Binder design against a collagen-like protein of the Rhizobium/Agrobacterium group

Target sequence: MAKKIPDAGPLTGSEGAIVIQDGKAVKTDVQSIANKAQTIKGDPGKDGKDGAPGAPGAAGKDGAAGKDGLPGKDGLQGVQGVAGKDGSPGVAGKDGTPGAAGPPKRIERFSGSTTSTGIATISFSPAFEATPDIDVIEDWSNEQMITGKVVSGSGTKAGCQVQVMVSRGTLLLTTGPFQKAGAGVSITVRAIGN

Starting minibinder: MERFYEKLDRFLEEFFREMFPDYESNDEEQLSLLKRLFRHWIERTSEDFENISEEEFVRLSMRFLSFFTGGVDEKEVREAILELYRELFQ

This is the structural model for those sequences.
């Protein structure tokens, strides 16, 4: 019987892992997976808004006053000068800066234990912004293999339910290779989201 | 690589049918789960999947199948796995 694998503590990034690449199983490490998940970023932020149009130019200066009339009788007041020209339109505002890239996705594991019905309720803390992708992680470390399925429709941004199944040990007298777990069975899911 | 996984799936179907002649899967979902788990087991436990030795493949596959083969002679399980290995890697 294989030795039980203990639960991990906080990951450092140097831990080993096996992934499928181009249909082949290959070795990698937790840091490489985290780096790749970070490059699978959320949507870029929206571009900034264009700057406002420039202000109108200043009004032209008033025309010069008319000259005084000749001596003798008071002369007529000179005509008012021509109004100045309107200023040029202001320069267009500068374009806004592009928005920042979205944050990297969270990849976290959460666990729960079954009740007598074989269902485990799993809470995500802190909650995700929307319902994450949820994958059940099988456990091979015991005499029975432990797996399960997310109960249809139970996933939310704050948790899910898993119907936990265990291997039967034999297919003799069987309706299938698995049976529902009893109470107190622990199951872990991987949740991927924001 | 599709042929590799197709051979694994076929192996599971034929193996259980041969070893448990009264076995009937009434739940295609459970059979699909079993096939997926076998693929994951081999992929997760092998250090170099494409170059896995016969001895290592047999040892790992015997471990997985032991979850389901109570009451079956281990020699028969081993011989079936050896035949699978030769089919997969030749």

All structures and binding outcomes here are computed predictions, not laboratory measurements.

Mutant 1. The binder edits Gln30→Glu + Gly70→Lys are expected to leave the complex about as strong as before. Glu30 still rests on target Phe178 but loses glutamine's hydrogen bond to that residue's backbone and its contact with Pro177. Lys70 trades backbone hydrogen bonds with target Gly169 and Thr170 for a salt bridge to Glu143. The pose shifts, and gains may offset losses. The starting sequence remains the working design.

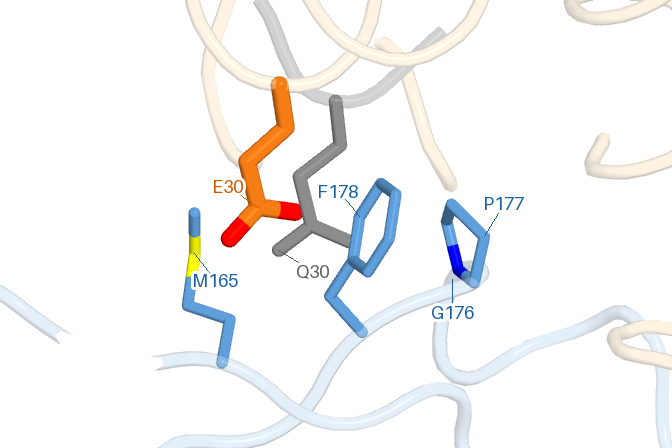
Gln30→Glu, with the old side chain gray, the new one orange, and target Met165, Gly176, Pro177 and Phe178 blue. These views use one predicted model apiece and draw its polar contacts as dashes; a bond that most other predictions lack is treated as absent in the text.

Mutant 2. Under His40→Lys, the predicted affinity moves upward. In the binder's second helix, histidine's hydrogen bond to target Glu138 gives way to a salt bridge and packing against the same residue. A long, positive side chain probably suits this acidic spot. The binder also shifts, bringing its Leu33 against target Thr147 and Met165. This mutant becomes the working design.

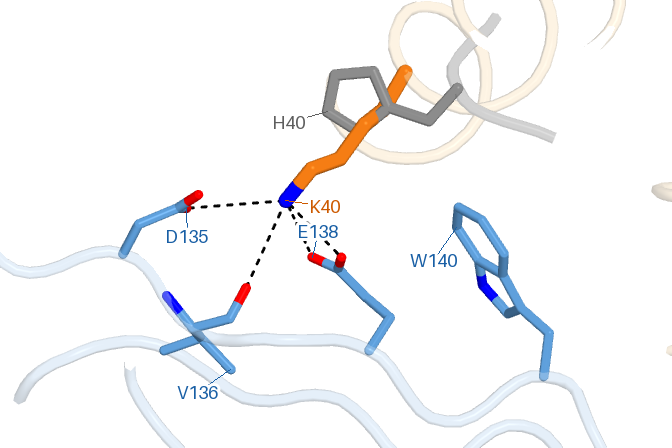
His40→Lys beside target Asp135, Val136, Glu138 and Trp140.

Mutant 3. If edited by Ser66→Ala, the binder is predicted to hold the target less strongly. Ser66, in the third helix, has no stable contact, and alanine only grazes target Glu143. Elsewhere, binder Phe16 and Phe20 lose target Leu171 and Leu172 respectively, but other packing appears, so the contacts offer no clear explanation. Ser66 stays.

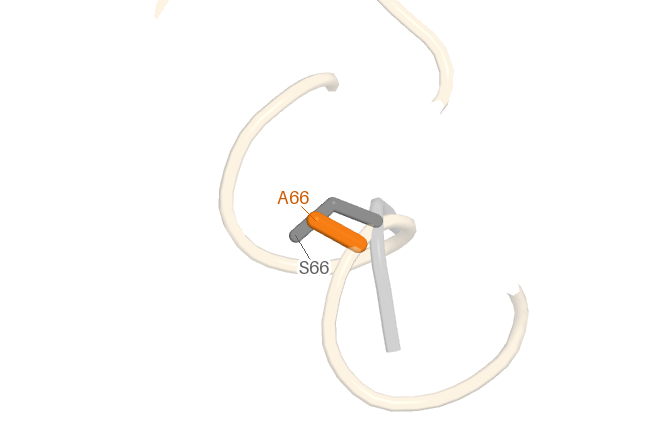
Ser66→Ala, with the old binder laid onto the new pose and no target residue near enough to draw.

Mutant 4. Compared with the working design, Phe68→Ser is predicted to bind far worse. At the end of the third helix, Phe68 nestles among target Met145, Ser167, Leu171, Pro177 and Phe178. The mutant cannot be placed reliably on the target, probably because a small polar side chain leaves this largely hydrophobic site unfilled. Phe68 is retained.

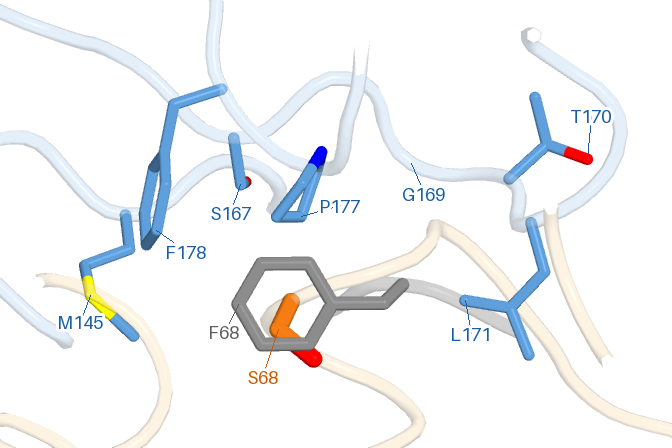
Phe68→Ser overlaid on the earlier pose, among target residues including Met145, Leu171, Pro177 and Phe178.

Mutant 5. Leu33→Met + Lys40→Asn + Arg44→Lys is expected to weaken the complex. All three edits lie in the second helix. Met33 keeps target Phe178 but loses Thr147 and Met165, Asn40 gives up the salt bridge to target Glu138, and Lys44 drops a marginal contact with target Trp140. The first two losses are plausible causes, though this mutant cannot separate them. None of the edits is kept.

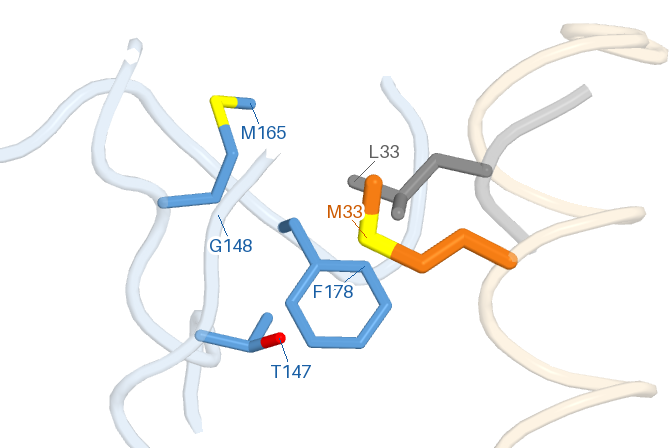
Leu33→Met beside target Thr147, Gly148, Met165 and Phe178.

Mutant 6. Under Lys40→Glu, the predicted affinity falls sharply. No dependable bound arrangement emerges. The edit puts a negative charge where lysine pairs with target Glu138, with target Asp135 nearby, so repulsion is the likely cause. Lys40 stays.

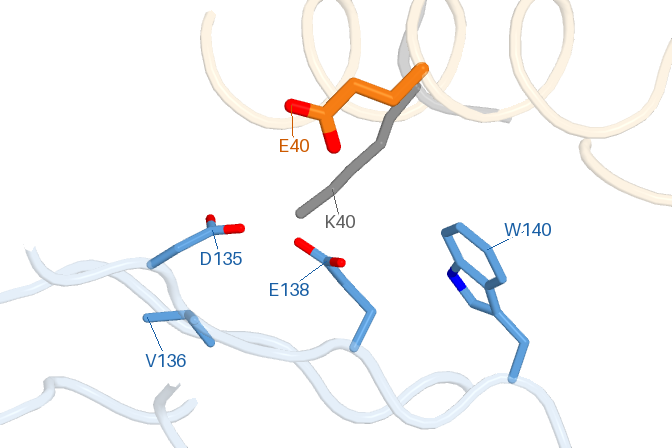
Lys40→Glu overlaid on the earlier pose, with target Asp135, Val136, Glu138 and Trp140.

Mutant 7. If edited by Asp22→Glu + Phe67→Tyr, the binder is predicted to bind about as strongly. Its loop position 22 makes no lasting contact either way. In the third helix, Tyr67 preserves the ring's packing against target Trp140, Glu143, Gln144 and Met145 and adds a hydrogen bond to the Trp140 backbone, without evident net benefit. The working design is unchanged.

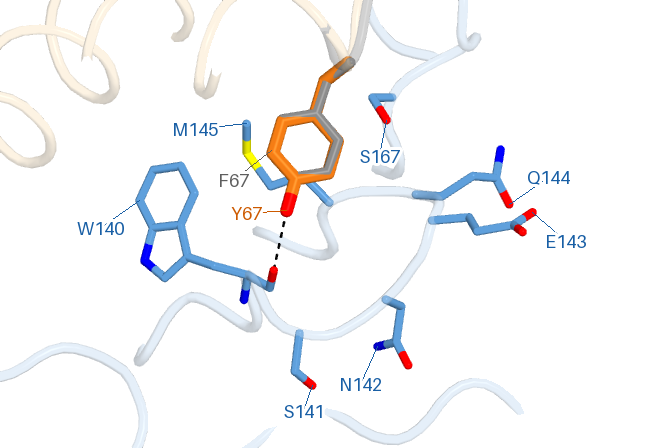
Phe67→Tyr in the new pose, with target Trp140 through Met145 and Ser167.

Mutant 8. Set against the working design, Leu33→Ile has worse computed binding. Isoleucine keeps target Met165 and Phe178 but loses Thr147, and binder Phe68 comes away from target Leu171. Both side chains are hydrophobic and equal in size, so shape probably matters here. Leu33 stays.

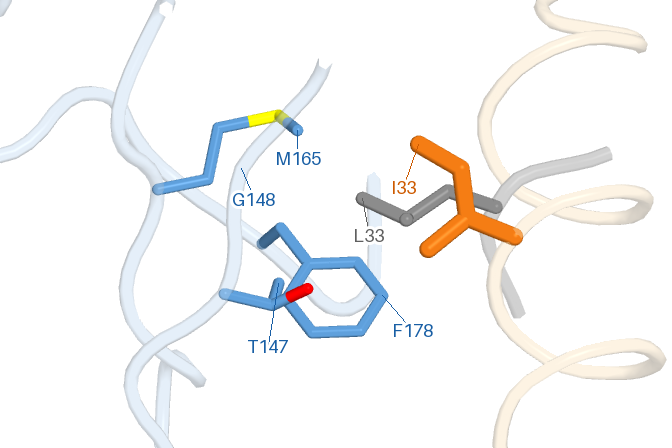
Leu33→Ile beside target Thr147, Gly148, Met165 and Phe178.

Mutant 9. Phe16→Gln + Lys40→Glu is expected to weaken the complex greatly. The edits remove a first-helix ring that lies against target Leu171 and reverse the charge facing target Glu138, and the mutant has no trustworthy placement. Lys40→Glu alone has a similar effect, so the cost of Gln16 is unknown. Both edits are discarded.

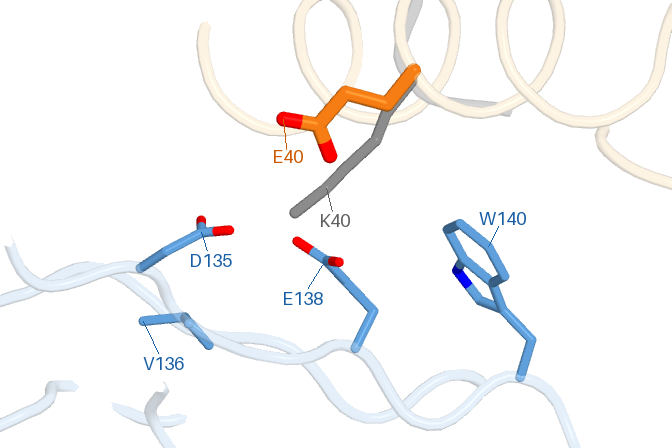
Lys40→Glu superimposed on the earlier pose, near target Asp135, Val136, Glu138 and Trp140.

Mutant 10. Under Thr69→Tyr, the modelled affinity moves downward. In the loop after the third helix, either residue only brushes target Gly169. Binder Phe20 loses target Leu172 while binder Leu37 gains target Met145, an exchange that does little to explain the result. Thr69 stays.

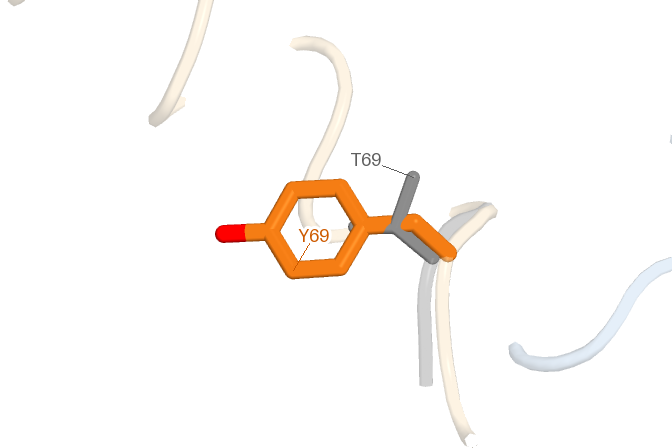
Thr69→Tyr, with the old binder laid onto the new pose and no target residue close enough to show.

Mutant 11. If edited by Phe20→Tyr + Tyr23→Leu + Lys40→Phe, the binder is predicted to bind less strongly. The pose shifts, and in the loop after the first helix Tyr20 keeps target Leu171 while exchanging Leu172 for Gly176 and Pro177. Leu23 only skims target Thr175 and Gly176, where tyrosine packs. Phe40 lies against target Glu138 and Trp140 but cannot form a salt bridge. That loss may contribute, though no edit is isolated. All three are dropped.

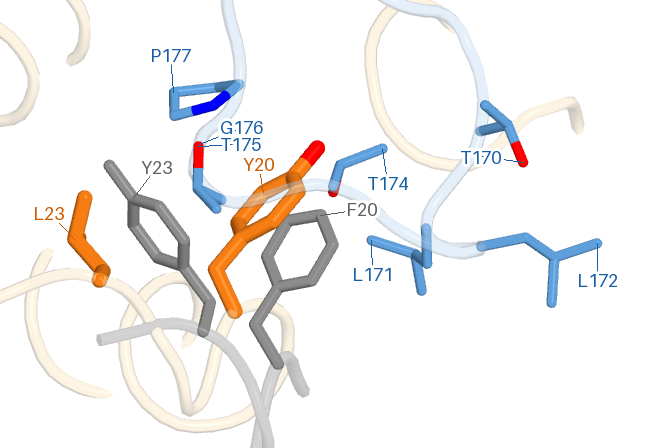
Phe20→Tyr + Tyr23→Leu near target residues including Leu171, Leu172, Thr175, Gly176 and Pro177.

Mutant 12. Compared with the working design, Phe16→Ile + Leu37→Pro is predicted to bind worse. Ile16 still meets target Leu171. Pro37 keeps target Glu138 and gains Met145 but loses Thr147 and Phe178, while binder Arg36 gains a salt bridge to target Asp135. Proline lacks a backbone hydrogen-bond donor and may strain the second helix, although Ile16 could share the blame. Neither edit is kept.

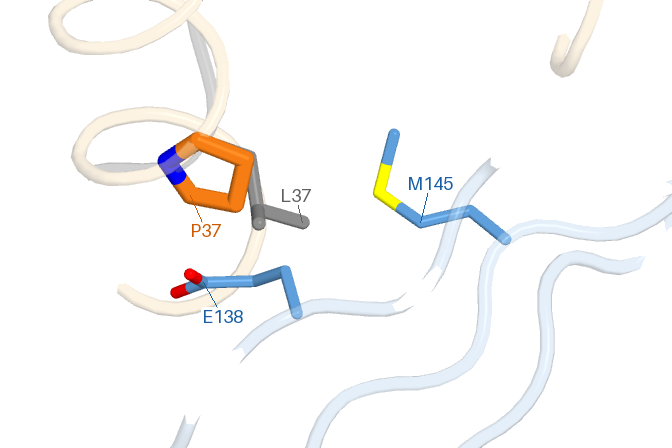
Leu37→Pro in the new pose, beside target Glu138 and Met145.

Mutant 13. Ser25→Gly + Leu37→Thr + Thr45→Phe is expected to strengthen the complex. Binder loop position 25 has no stable contact before or after. Thr37 meets target Met145 in place of leucine's partners, Glu138, Thr147 and Phe178. Further along the second helix, Phe45 reaches target Trp140, which threonine does not, and in the shifted pose binder Lys40 joins it. Fuller coverage of the tryptophan is a plausible benefit, but credit belongs to the set. All three edits enter the working design.

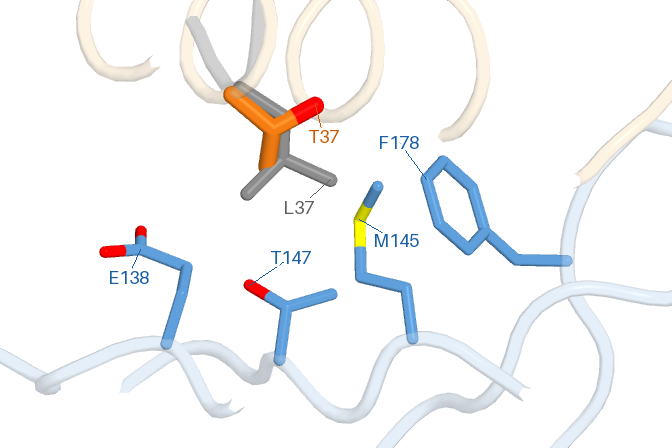
Leu37→Thr in the new pose, with target Glu138, Met145, Thr147 and Phe178.

Mutant 14. Under Gln30→Phe + Arg36→Val + Arg59→Gln, the predicted affinity declines. Phe30 retains only target Pro177, losing Gly176 and Phe178 along with the backbone hydrogen bond. Val36 forfeits arginine's salt bridge to target Glu138 and its hydrogen bond to the Gly148 backbone. Binder position 59, in the third helix, has no steady partner either way. The second helix's lost polar bonds seem the likeliest cause, and the edits are set aside.

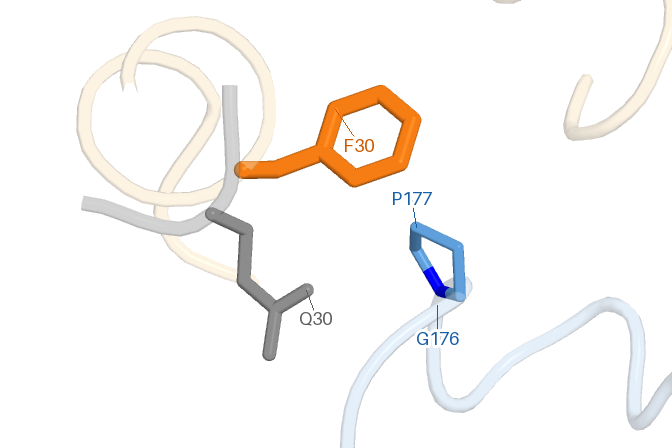
Gln30→Phe in the new pose, beside target Gly176 and Pro177.

Mutant 15. If edited by Gln30→Phe + Phe45→Met + Phe67→Arg, the binder is predicted to bind far less strongly. Its placement is too uncertain to read new contacts. The edits remove the hydrogen bond to target Phe178 and two aromatic rings that lie against target Trp140, and any of these losses could matter. The working design stands.

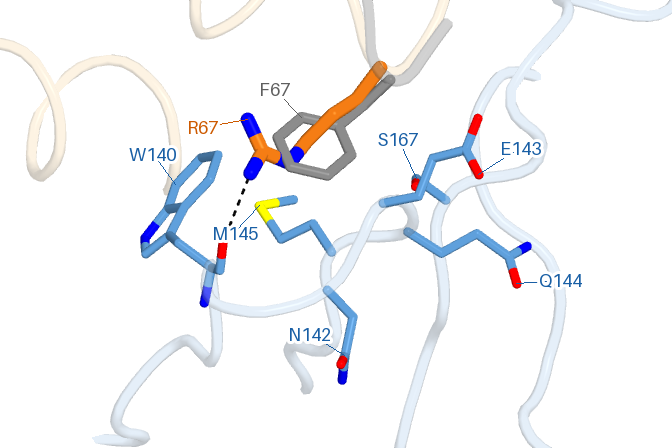
Phe67→Arg with target Trp140, Asn142 through Met145, and Ser167.

Mutant 16. Set against the working design, Phe67→Tyr + Val72→Met has better computed binding. Tyr67 again keeps the ring's packing and bonds to the backbone of target Trp140, though its own backbone bond to target Gly169 is lost. Binder loop position 72 makes no lasting contact either way. As the pose shifts, binder Arg36 gains a hydrogen bond to target Thr147 and binder Thr37 reaches target Glu138. Since mutant 7 also carries Tyr67 without a gain, the benefit may depend on Met72 or the edits adopted in between. Both edits are kept.

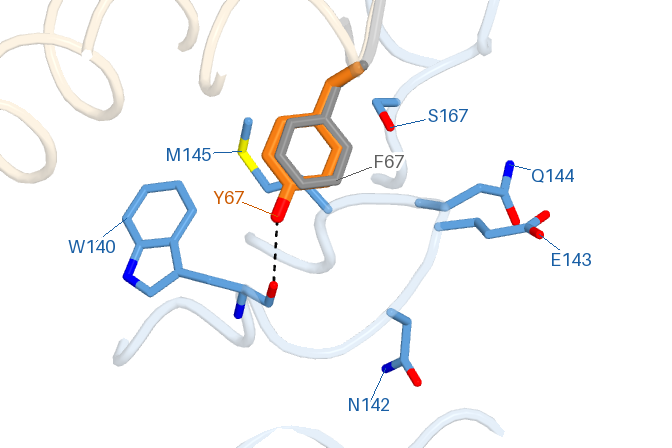
Phe67→Tyr with target Trp140, Asn142 through Met145, and Ser167.

Mutant 16 is the best design overall, carrying Ser25→Gly + Leu37→Thr + His40→Lys + Thr45→Phe + Phe67→Tyr + Val72→Met. It is predicted to bind far better than the start, and its interface is modelled with confidence.

Final sequence: MERFYEKLDRFLEEFFREMFPDYEGNDEEQLSLLKRTFRKWIERFSEDFENISEEEFVRLSMRFLSYFTGGMDEKEVREAILELYRELFQ

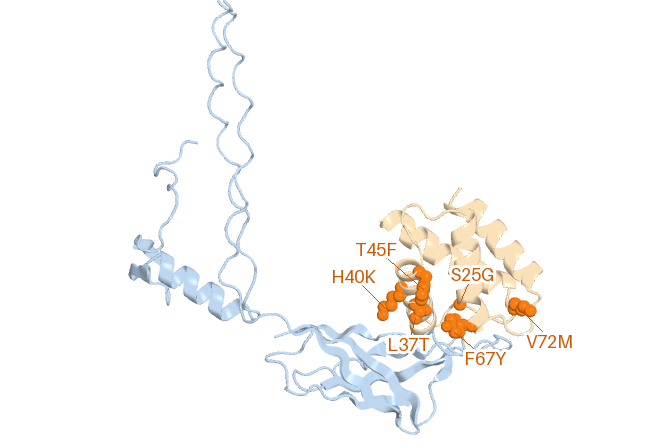
The final complex, with the target pale blue, the binder pale orange and side chains that differ from the start as orange spheres.

The predictions favor positive charge facing target Asp135 and Glu138. Binder Lys40 pairs with both in the final complex and is the only edit that improves predicted binding when made alone, while binder Arg36 also pairs with Glu138. They favor a large hydrophobic ring at binder position 68, against target Met145, Pro177 and Phe178, and leucine at binder position 33, against target Thr147, Met165 and Phe178. On the weaker evidence of combined edits, they favor aromatic rings at binder positions 45 and 67 around target Trp140, and glutamine at binder position 30 to bond with the backbone of target Phe178.

In the binder, the predictions argue most strongly against an acid at position 40 or a small polar residue at 68. They also disfavor Ile33 and, less certainly, proline within the second helix. Binder Ser66 and Thr69 are worth keeping despite their scant contact, since the one replacement tried at each lowers predicted binding.